# Mutating a nanobody against a recombinase catalytic domain protein

The target is a resolvase/invertase-type recombinase catalytic domain-containing protein from Erysipelotrichales.

Target sequence: MKNSLKVWIHCRVSNEHERYLLNYQKKKLLHLVNHSNLRVIGISSEVSKGTNPHSREISTMKTYAKRKEIDAILVYDPTRILVYDDMFAEFKMYCEMNDVVVISLQEIETSFQSFMLSK

Starting nanobody, numbered sequentially along the chain: EVQLAESGGGLVEPGGSLRLSCAASGRGFILIAMGWGRQAPGKQRELVATISVSGRTEYVDSVKGRFTISRDNAKNTVYLQMNSLKPEDTAVYYCNALAASASRGISASWGQGTQVTVSS

A model of the two together, with the target as the first chain:
């Protein structure tokens, strides 16, 4: 039995001089988790261009999704997964076919603002 | 799918208090926000109060200072403490939730509603 959703946190920056922003992304995502009924299963970070859909980090998240070991993947924004829209869409579809939601802090904030404005 | 169960409505005199509760249940979703709306007879439903997953709250002006929304993250439950109730607060109060799921994306859901009646 699970009392909370199991989540994976992923962070990515494009180059080494941005490495300090990995901790910023992680901090923001953990803040969200700490105020939610969520349990972190793992955290991955990478410095890469975000153009390789077969990277070790991407493959690991797919494996956890297929084995039903996570319920969600949280990122700061979609480009933290893969920078090209078609590659990201393929990754997201794979996860959703395995009942794993892929969602970003950006989407959460935008959706909350829309929720607040809907009357 | 998220399912919402409201409770706590009733009949109360002006100046009285009520506390509404709403539990969110189900599998495979992340709650983004929860809140309360209300619908008075012959009127459109309006949002009354919302609380985000991080605890950010918003209220419609007519209830500020009288109503307080809060949540229990461990129980996925939201509360609306309604103080200094007025006859114009009479309505069916609906719990709502904004959630993300693999099957439906980001979507809003509404509960069945609980009647609040303020009359002398």

All structures here are computer models, and all effects on binding are predicted from them rather than measured.

## Step 1: R27K+S52I

Binder Arg27 in CDR1 grazes target Lys2, and Ser52 in CDR2 rests against target Phe112. Once R27K+S52I is introduced, the predicted interaction is essentially unaltered, so the starting design remains the parent, the best design so far. Ile52 adds target Ile108, but contacts lost elsewhere may cancel that gain.

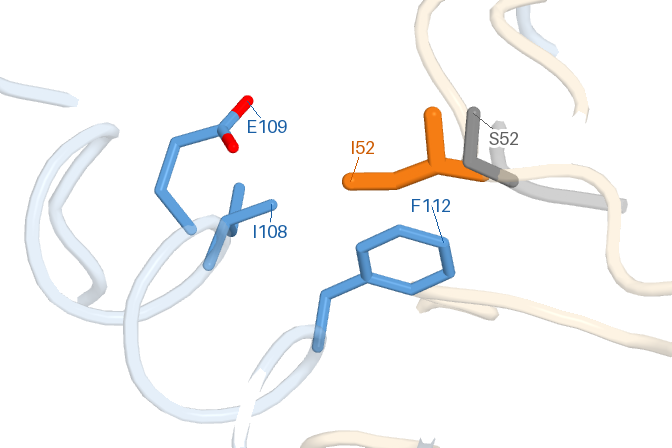
S52I beside target Ile108, Glu109 and Phe112, with the old side chain gray, the new one orange and target residues blue. Each close-up shows one of several predicted models, with close polar atoms joined by dashes; the description keeps to bonds found in a majority of the models.

## Step 2: F29L+S54F

Binder Phe29 in CDR1 brushes target Leu5, while Ser54 in CDR2 hardly reaches target His31 and His35. The variant is predicted to associate more readily and becomes the parent. Leu29 remains peripheral, but Phe54 lies against target His31, Leu32 and His35, suggesting that its ring covers helix surface that serine leaves exposed.

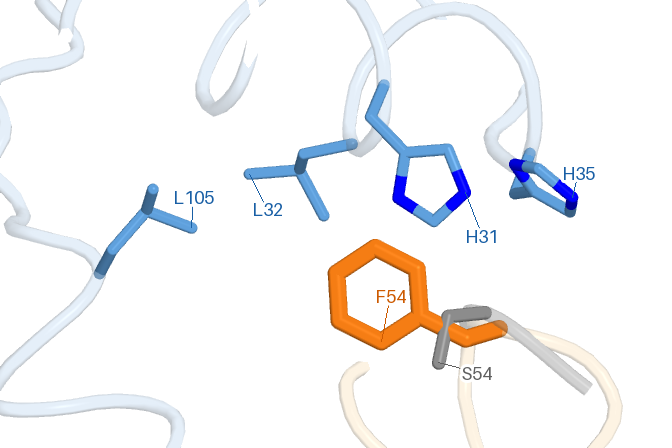
S54F beside target His31, Leu32 and His35.

## Step 3: M34L+A108E

Binder Met34 makes no lasting target contact, and Ala108 in CDR3 touches target Phe115. The modelled complex is likely tighter, and both mutations are kept. Glu108 retains Phe115 and forms a salt bridge with target Lys119, a plausible source of the gain since Leu34 stays off the interface.

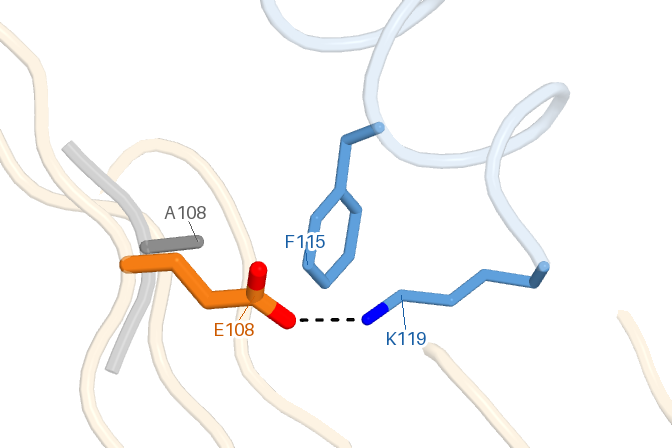
A108E beside target Phe115 and Lys119.

## Step 4: L29I+A33I+E58D+N96H

Binder Leu29 grazes target Leu5, while binder Ala33, Glu58 and Asn96 together cover target Phe112, Phe115 and Met116. With these mutations in place, predicted binding is far weaker, so the parent stays. No reliable pose emerges to explain why, though larger side chains at 33 and 96 could crowd the phenylalanines.

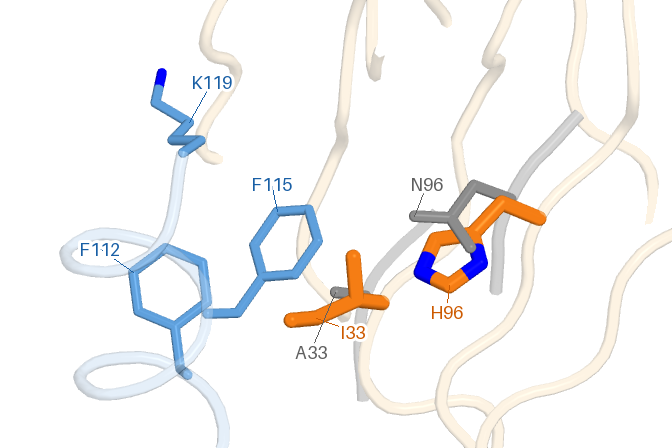
A33I+N96H with target Phe112, Phe115 and Lys119.

## Step 5: G28K+V53T+S101L+I106F

Binder Gly28 and Ser101 skim target Val101, Val53 meets target Leu32, and Ile106 touches target Ile103, Glu107 and Ser111. Following these mutations, predicted binding is reduced, and they are dropped. Lys28 gains salt bridges to target Asp71 and Asp99, but Thr53 loses Leu32 and Phe106 loses Ile103. Exposed charge pairs may not repay lost hydrophobic packing.

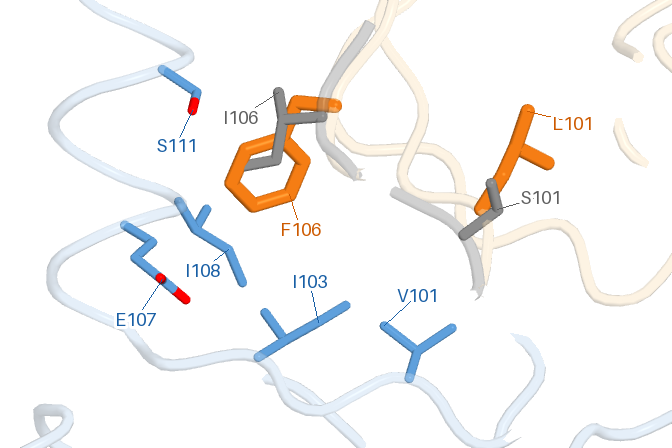
I106F+S101L beside target Val101, Ile103, Glu107 and Ser111.

## Step 6: F54S+E108V

Binder Phe54 covers target His31, Leu32, His35 and Leu105, and Glu108 pairs with target Lys119. Computed binding goes down, so the parent stands. Ser54 only brushes His35, and Val108 keeps target Phe115 without the salt bridge. Either loss could be responsible.

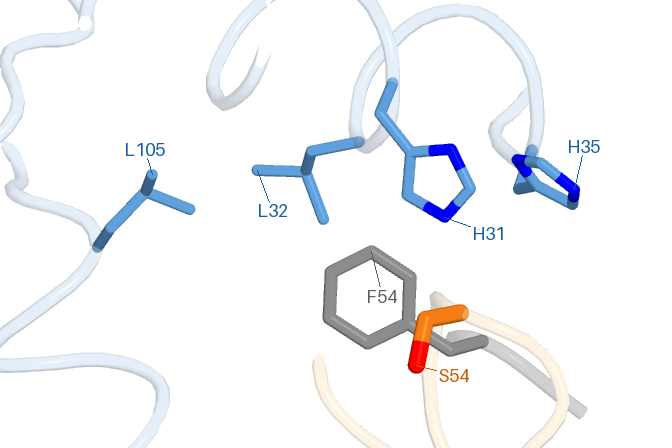
F54S beside target His31, Leu32, His35 and Leu105.

## Step 7: G28Y+F54S

Binder Gly28 lightly touches target Leu5 and Val101, while Phe54 occupies the patch around target His31. Once both are replaced, the modelled interaction weakens, and the parent is retained. The pose shifts, with neither new residue making much contact. Losing the Phe54 ring is again a likely cost.

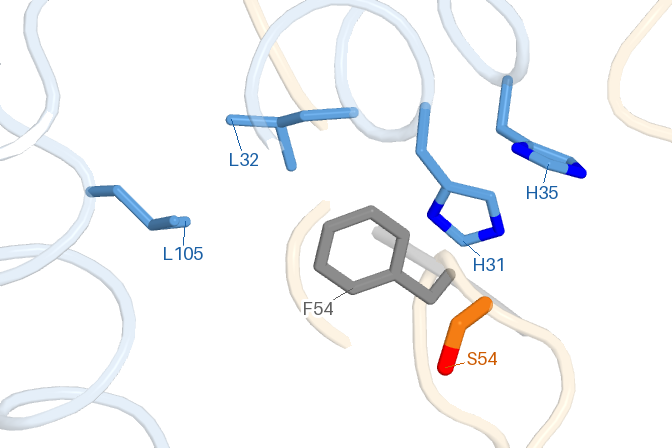
F54S with target His31, Leu32, His35 and Leu105.

## Step 8: I32R+F54L+L98T+I106T

Binder Ile32, Leu98 and Ile106 line the target helix from Glu107 to Phe115, and Phe54 sits by target His31. This variant is expected to associate far less readily and is discarded. Its placement is uncertain, but making three hydrophobic contact residues polar or charged probably makes them costlier to bury.

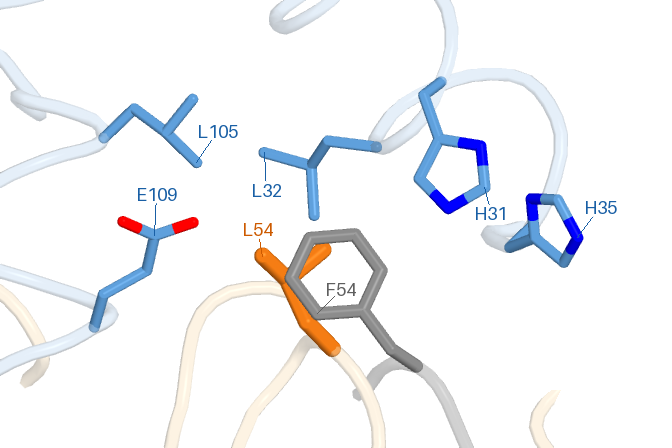
F54L with target His31, Leu32, His35 and Leu105.

## Step 9: G28I+L31F+V53Y+F54D

Binder Gly28 skims target Leu5, Leu31 has no stable contact, and Val53 and Phe54 share target Leu32. The predicted complex is likely tighter, making this the new parent. Tyr53 spans target Leu32, Ile108 and Phe112, while the other three new residues touch little or nothing. The pose shifts, and binder Arg27 forms a salt bridge with target Asp71. Bridging two helices with tyrosine may help outweigh the loss of Phe54.

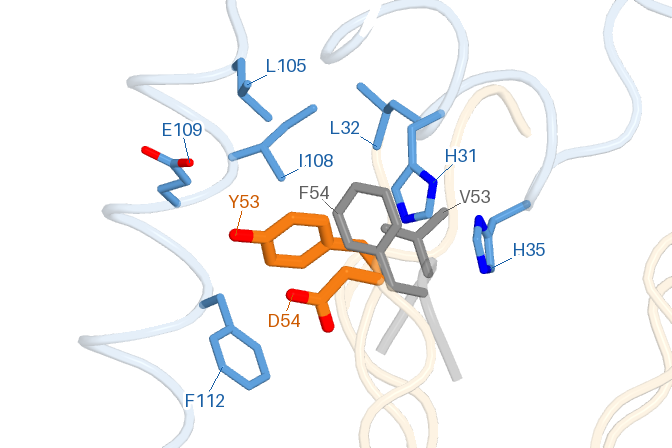
V53Y+F54D beside target His31, Leu32, Ile108 and Phe112.

## Step 10: L29F+Y53R+G55L+I106L

Binder Leu29 now contacts target Leu5, Leu38 and Ala72. Tyr53 bridges the helices, Gly55 grazes target His35, and Ile106 meets target Glu107 and Ser111. With the mutations in place, predicted binding is much weaker, and none is kept. Phe29 and Leu106 gain contacts, but Arg53 leaves the hydrophobic patch to hydrogen-bond with target Ser36 and nearby backbone, probably a poor exchange.

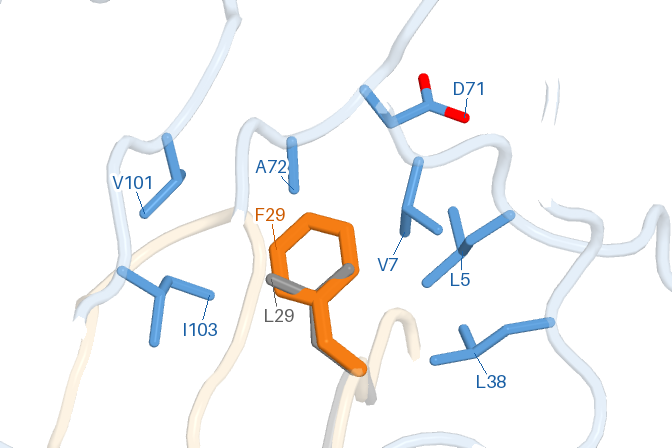
L29F beside target Leu5, Val7, Leu38 and Ala72.

## Step 11: I28G+Y53V

Binder Ile28 only brushes target Leu5, whereas Tyr53 engages target Leu32, Ile108 and Phe112. Following these reversions, computed binding is reduced, so the parent stays. Val53 reaches only Leu32 and the pose shifts, supporting a role for the tyrosine, although glycine could also loosen CDR1.

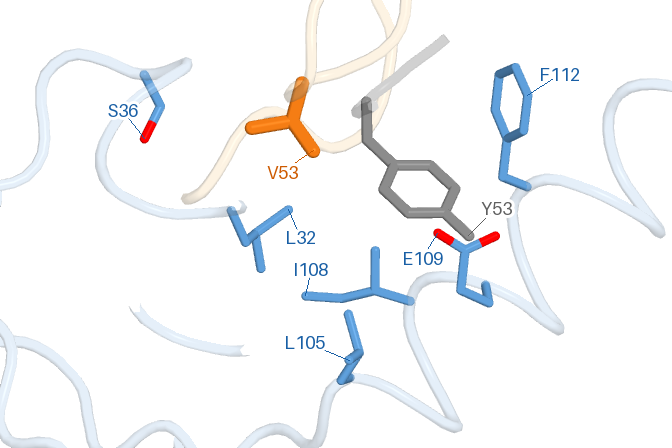
Y53V beside target Leu32, Ile108 and Phe112.

## Step 12: R27K+L29F+I32L+D54Y

Binder Arg27 and Leu29 share target Leu5, Ile32 contacts target Ile108 and Phe112, and Asp54 skims target His31 and His35. Predicted binding goes down sharply, and the variant is dropped. It docks differently, with Lys27 on target Phe112 and Phe115 and Tyr54 near target Val101. The original fit may no longer be accessible, but no single mutation can be blamed.

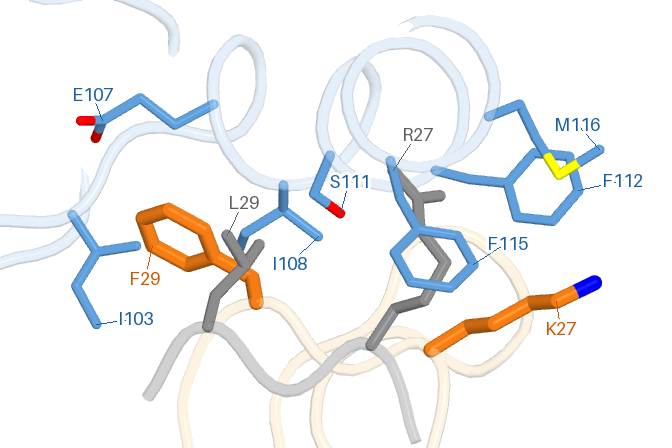
L29F+R27K beside target Ile103, Ile108, Phe112 and Phe115, with the old binder laid onto the new pose.

## Step 13: N96S+L98E

In CDR3, Asn96 and Leu98 rest on target Phe115, with Leu98 also touching target Ser111. Once both change, the predicted interaction weakens, leaving the parent in place. Ser96 scarcely reaches Phe115, while Glu98 keeps it and hydrogen-bonds to Ser111. That bond may not pay for placing a charge against a nonpolar ring.

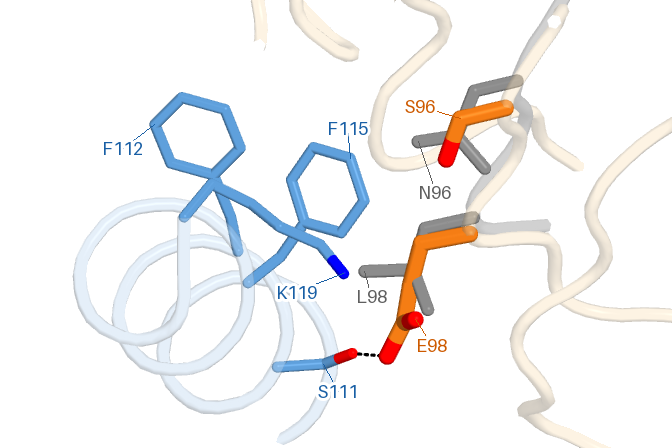
L98E+N96S beside target Ser111 and Phe115.

## Step 14: L29F+Y53V

Binder Leu29 sits among target Leu5, Leu38 and Ala72, and Tyr53 links the two target helices. The variant is modelled to associate less readily and is set aside. Phe29 touches more residues, but Val53 gives up target Ile108 and Phe112. Extra contact at 29 apparently cannot replace that bridge.

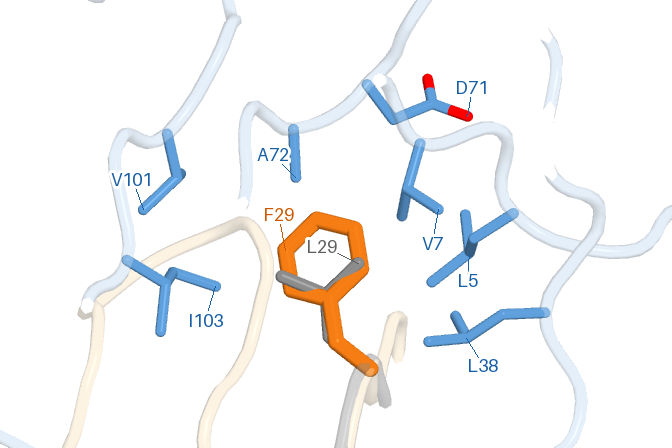
L29F beside target Leu5, Leu38, Val101 and Ile103.

## Step 15: S52N+D54F+A102L+G105P

Binder Ser52 touches target Phe112, Asp54 grazes target His31 and His35, and Ala102 skims target Leu5, Asp71 and Val101. Binder Gly105 has no steady partner. The computed complex is likely tighter, and all four mutations carry forward.

Phe54 covers target Lys28, His31, Leu32 and Leu105 and makes a backbone hydrogen bond to His35. Leu102 settles onto the residues alanine only skimmed, Asn52 keeps Phe112, and Pro105 stays clear. Fuller hydrophobic packing at 54 and 102 is the likeliest explanation.

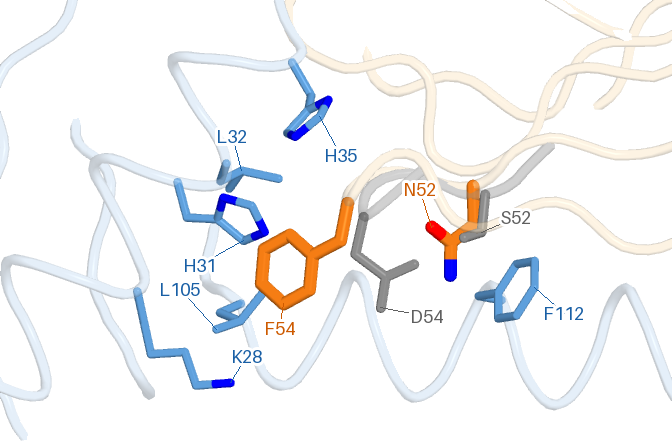
D54F+S52N beside target Lys28, His31, His35 and Phe112.

## Step 16: L29S+I30F

Binder Leu29 contacts target Leu5 and Ala72, and Ile30 contacts target Leu32 and Ile108. With L29S+I30F in place, predicted binding is far weaker, so the parent stands. Ser29 loses its packing, while Phe30 adds target Ser36 and Leu38. Binder Tyr53 and Phe54 both shed contacts, hinting that the added ring disturbs CDR2.

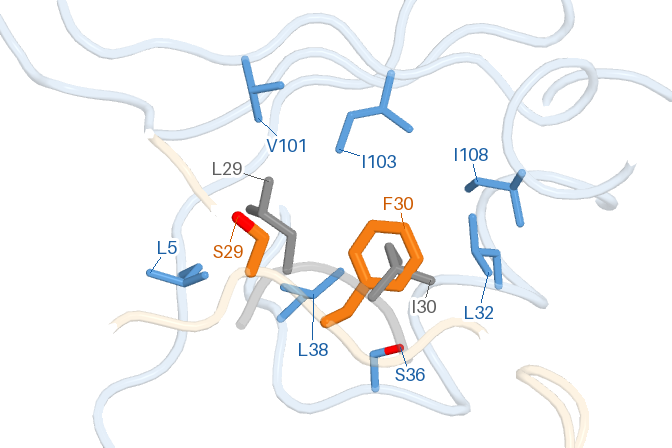
I30F+L29S beside target Leu5, Leu32, Leu38 and Ile108.

## Step 17: I32W+F54L

Binder Ile32 lies against target Ile108 and Phe112, and Phe54 covers the patch around target His31. Following these mutations, modelled binding is greatly reduced, and neither is kept. Trp32 adds target Glu109, but the pose shifts and Leu54 merely brushes His31. Tryptophan may be too bulky, and leucine a poor substitute for a flat ring.

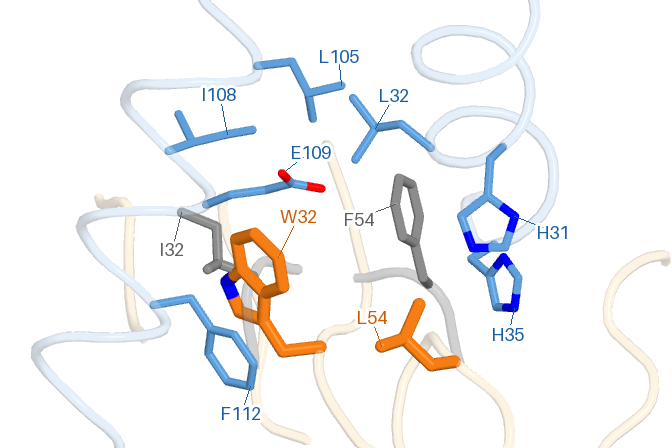
F54L+I32W beside target His31, Ile108, Glu109 and Phe112.

## Step 18: I32M+L102A

Binder Ile32 meets target Ile108 and Phe112, while Leu102 covers target Leu5, Asp71 and Val101. Expected binding goes down steeply, and the parent remains. There is no dependable pose to show why, though alanine may leave a gap and flexible methionine may fit less snugly than isoleucine.

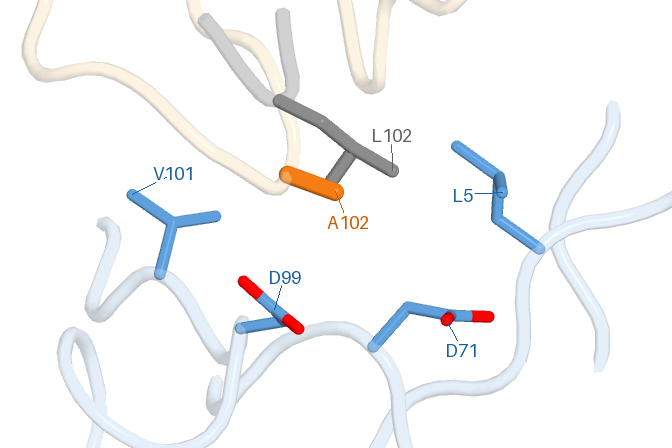
L102A with target Leu5, Asp71 and Val101.

## The final design and what this target favors

The best design comes from step 15 and is predicted to bind far better than the start. It carries G28I+F29L+L31F+M34L+S52N+V53Y+S54F+A102L+G105P+A108E.

Final sequence: EVQLAESGGGLVEPGGSLRLSCAASGRILIFIALGWGRQAPGKQRELVATINYFGRTEYVDSVKGRFTISRDNAKNTVYLQMNSLKPEDTAVYYCNALAASLSRPISESWGQGTQVTVSS

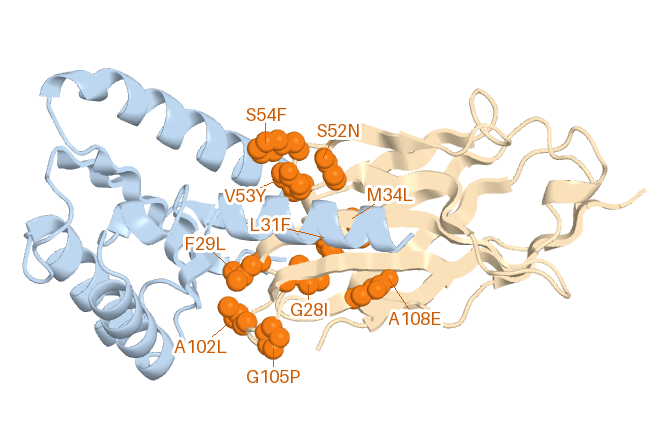
The final complex, with the target pale blue, the binder pale orange and side chains that differ from the start as orange spheres.

Every step changes several residues, so individual preferences are inferences. The predictions favor hydrophobic coverage of two target helices, with binder Tyr53 bridging target Leu32, Ile108 and Phe112, and binder Phe54 against target His31 and Leu105. They favor medium-sized aliphatic side chains at binder positions 29, 30, 32, 98, 102 and 106, a small residue at 33, and glutamate at 108 to pair with target Lys119.

They disfavor shrinking or charging binder position 53, adding bulk at 30, 32 or 33, and making the aliphatic contacts polar. Extra contacts or salt bridges at the edge do not appear to compensate for disturbing this hydrophobic center.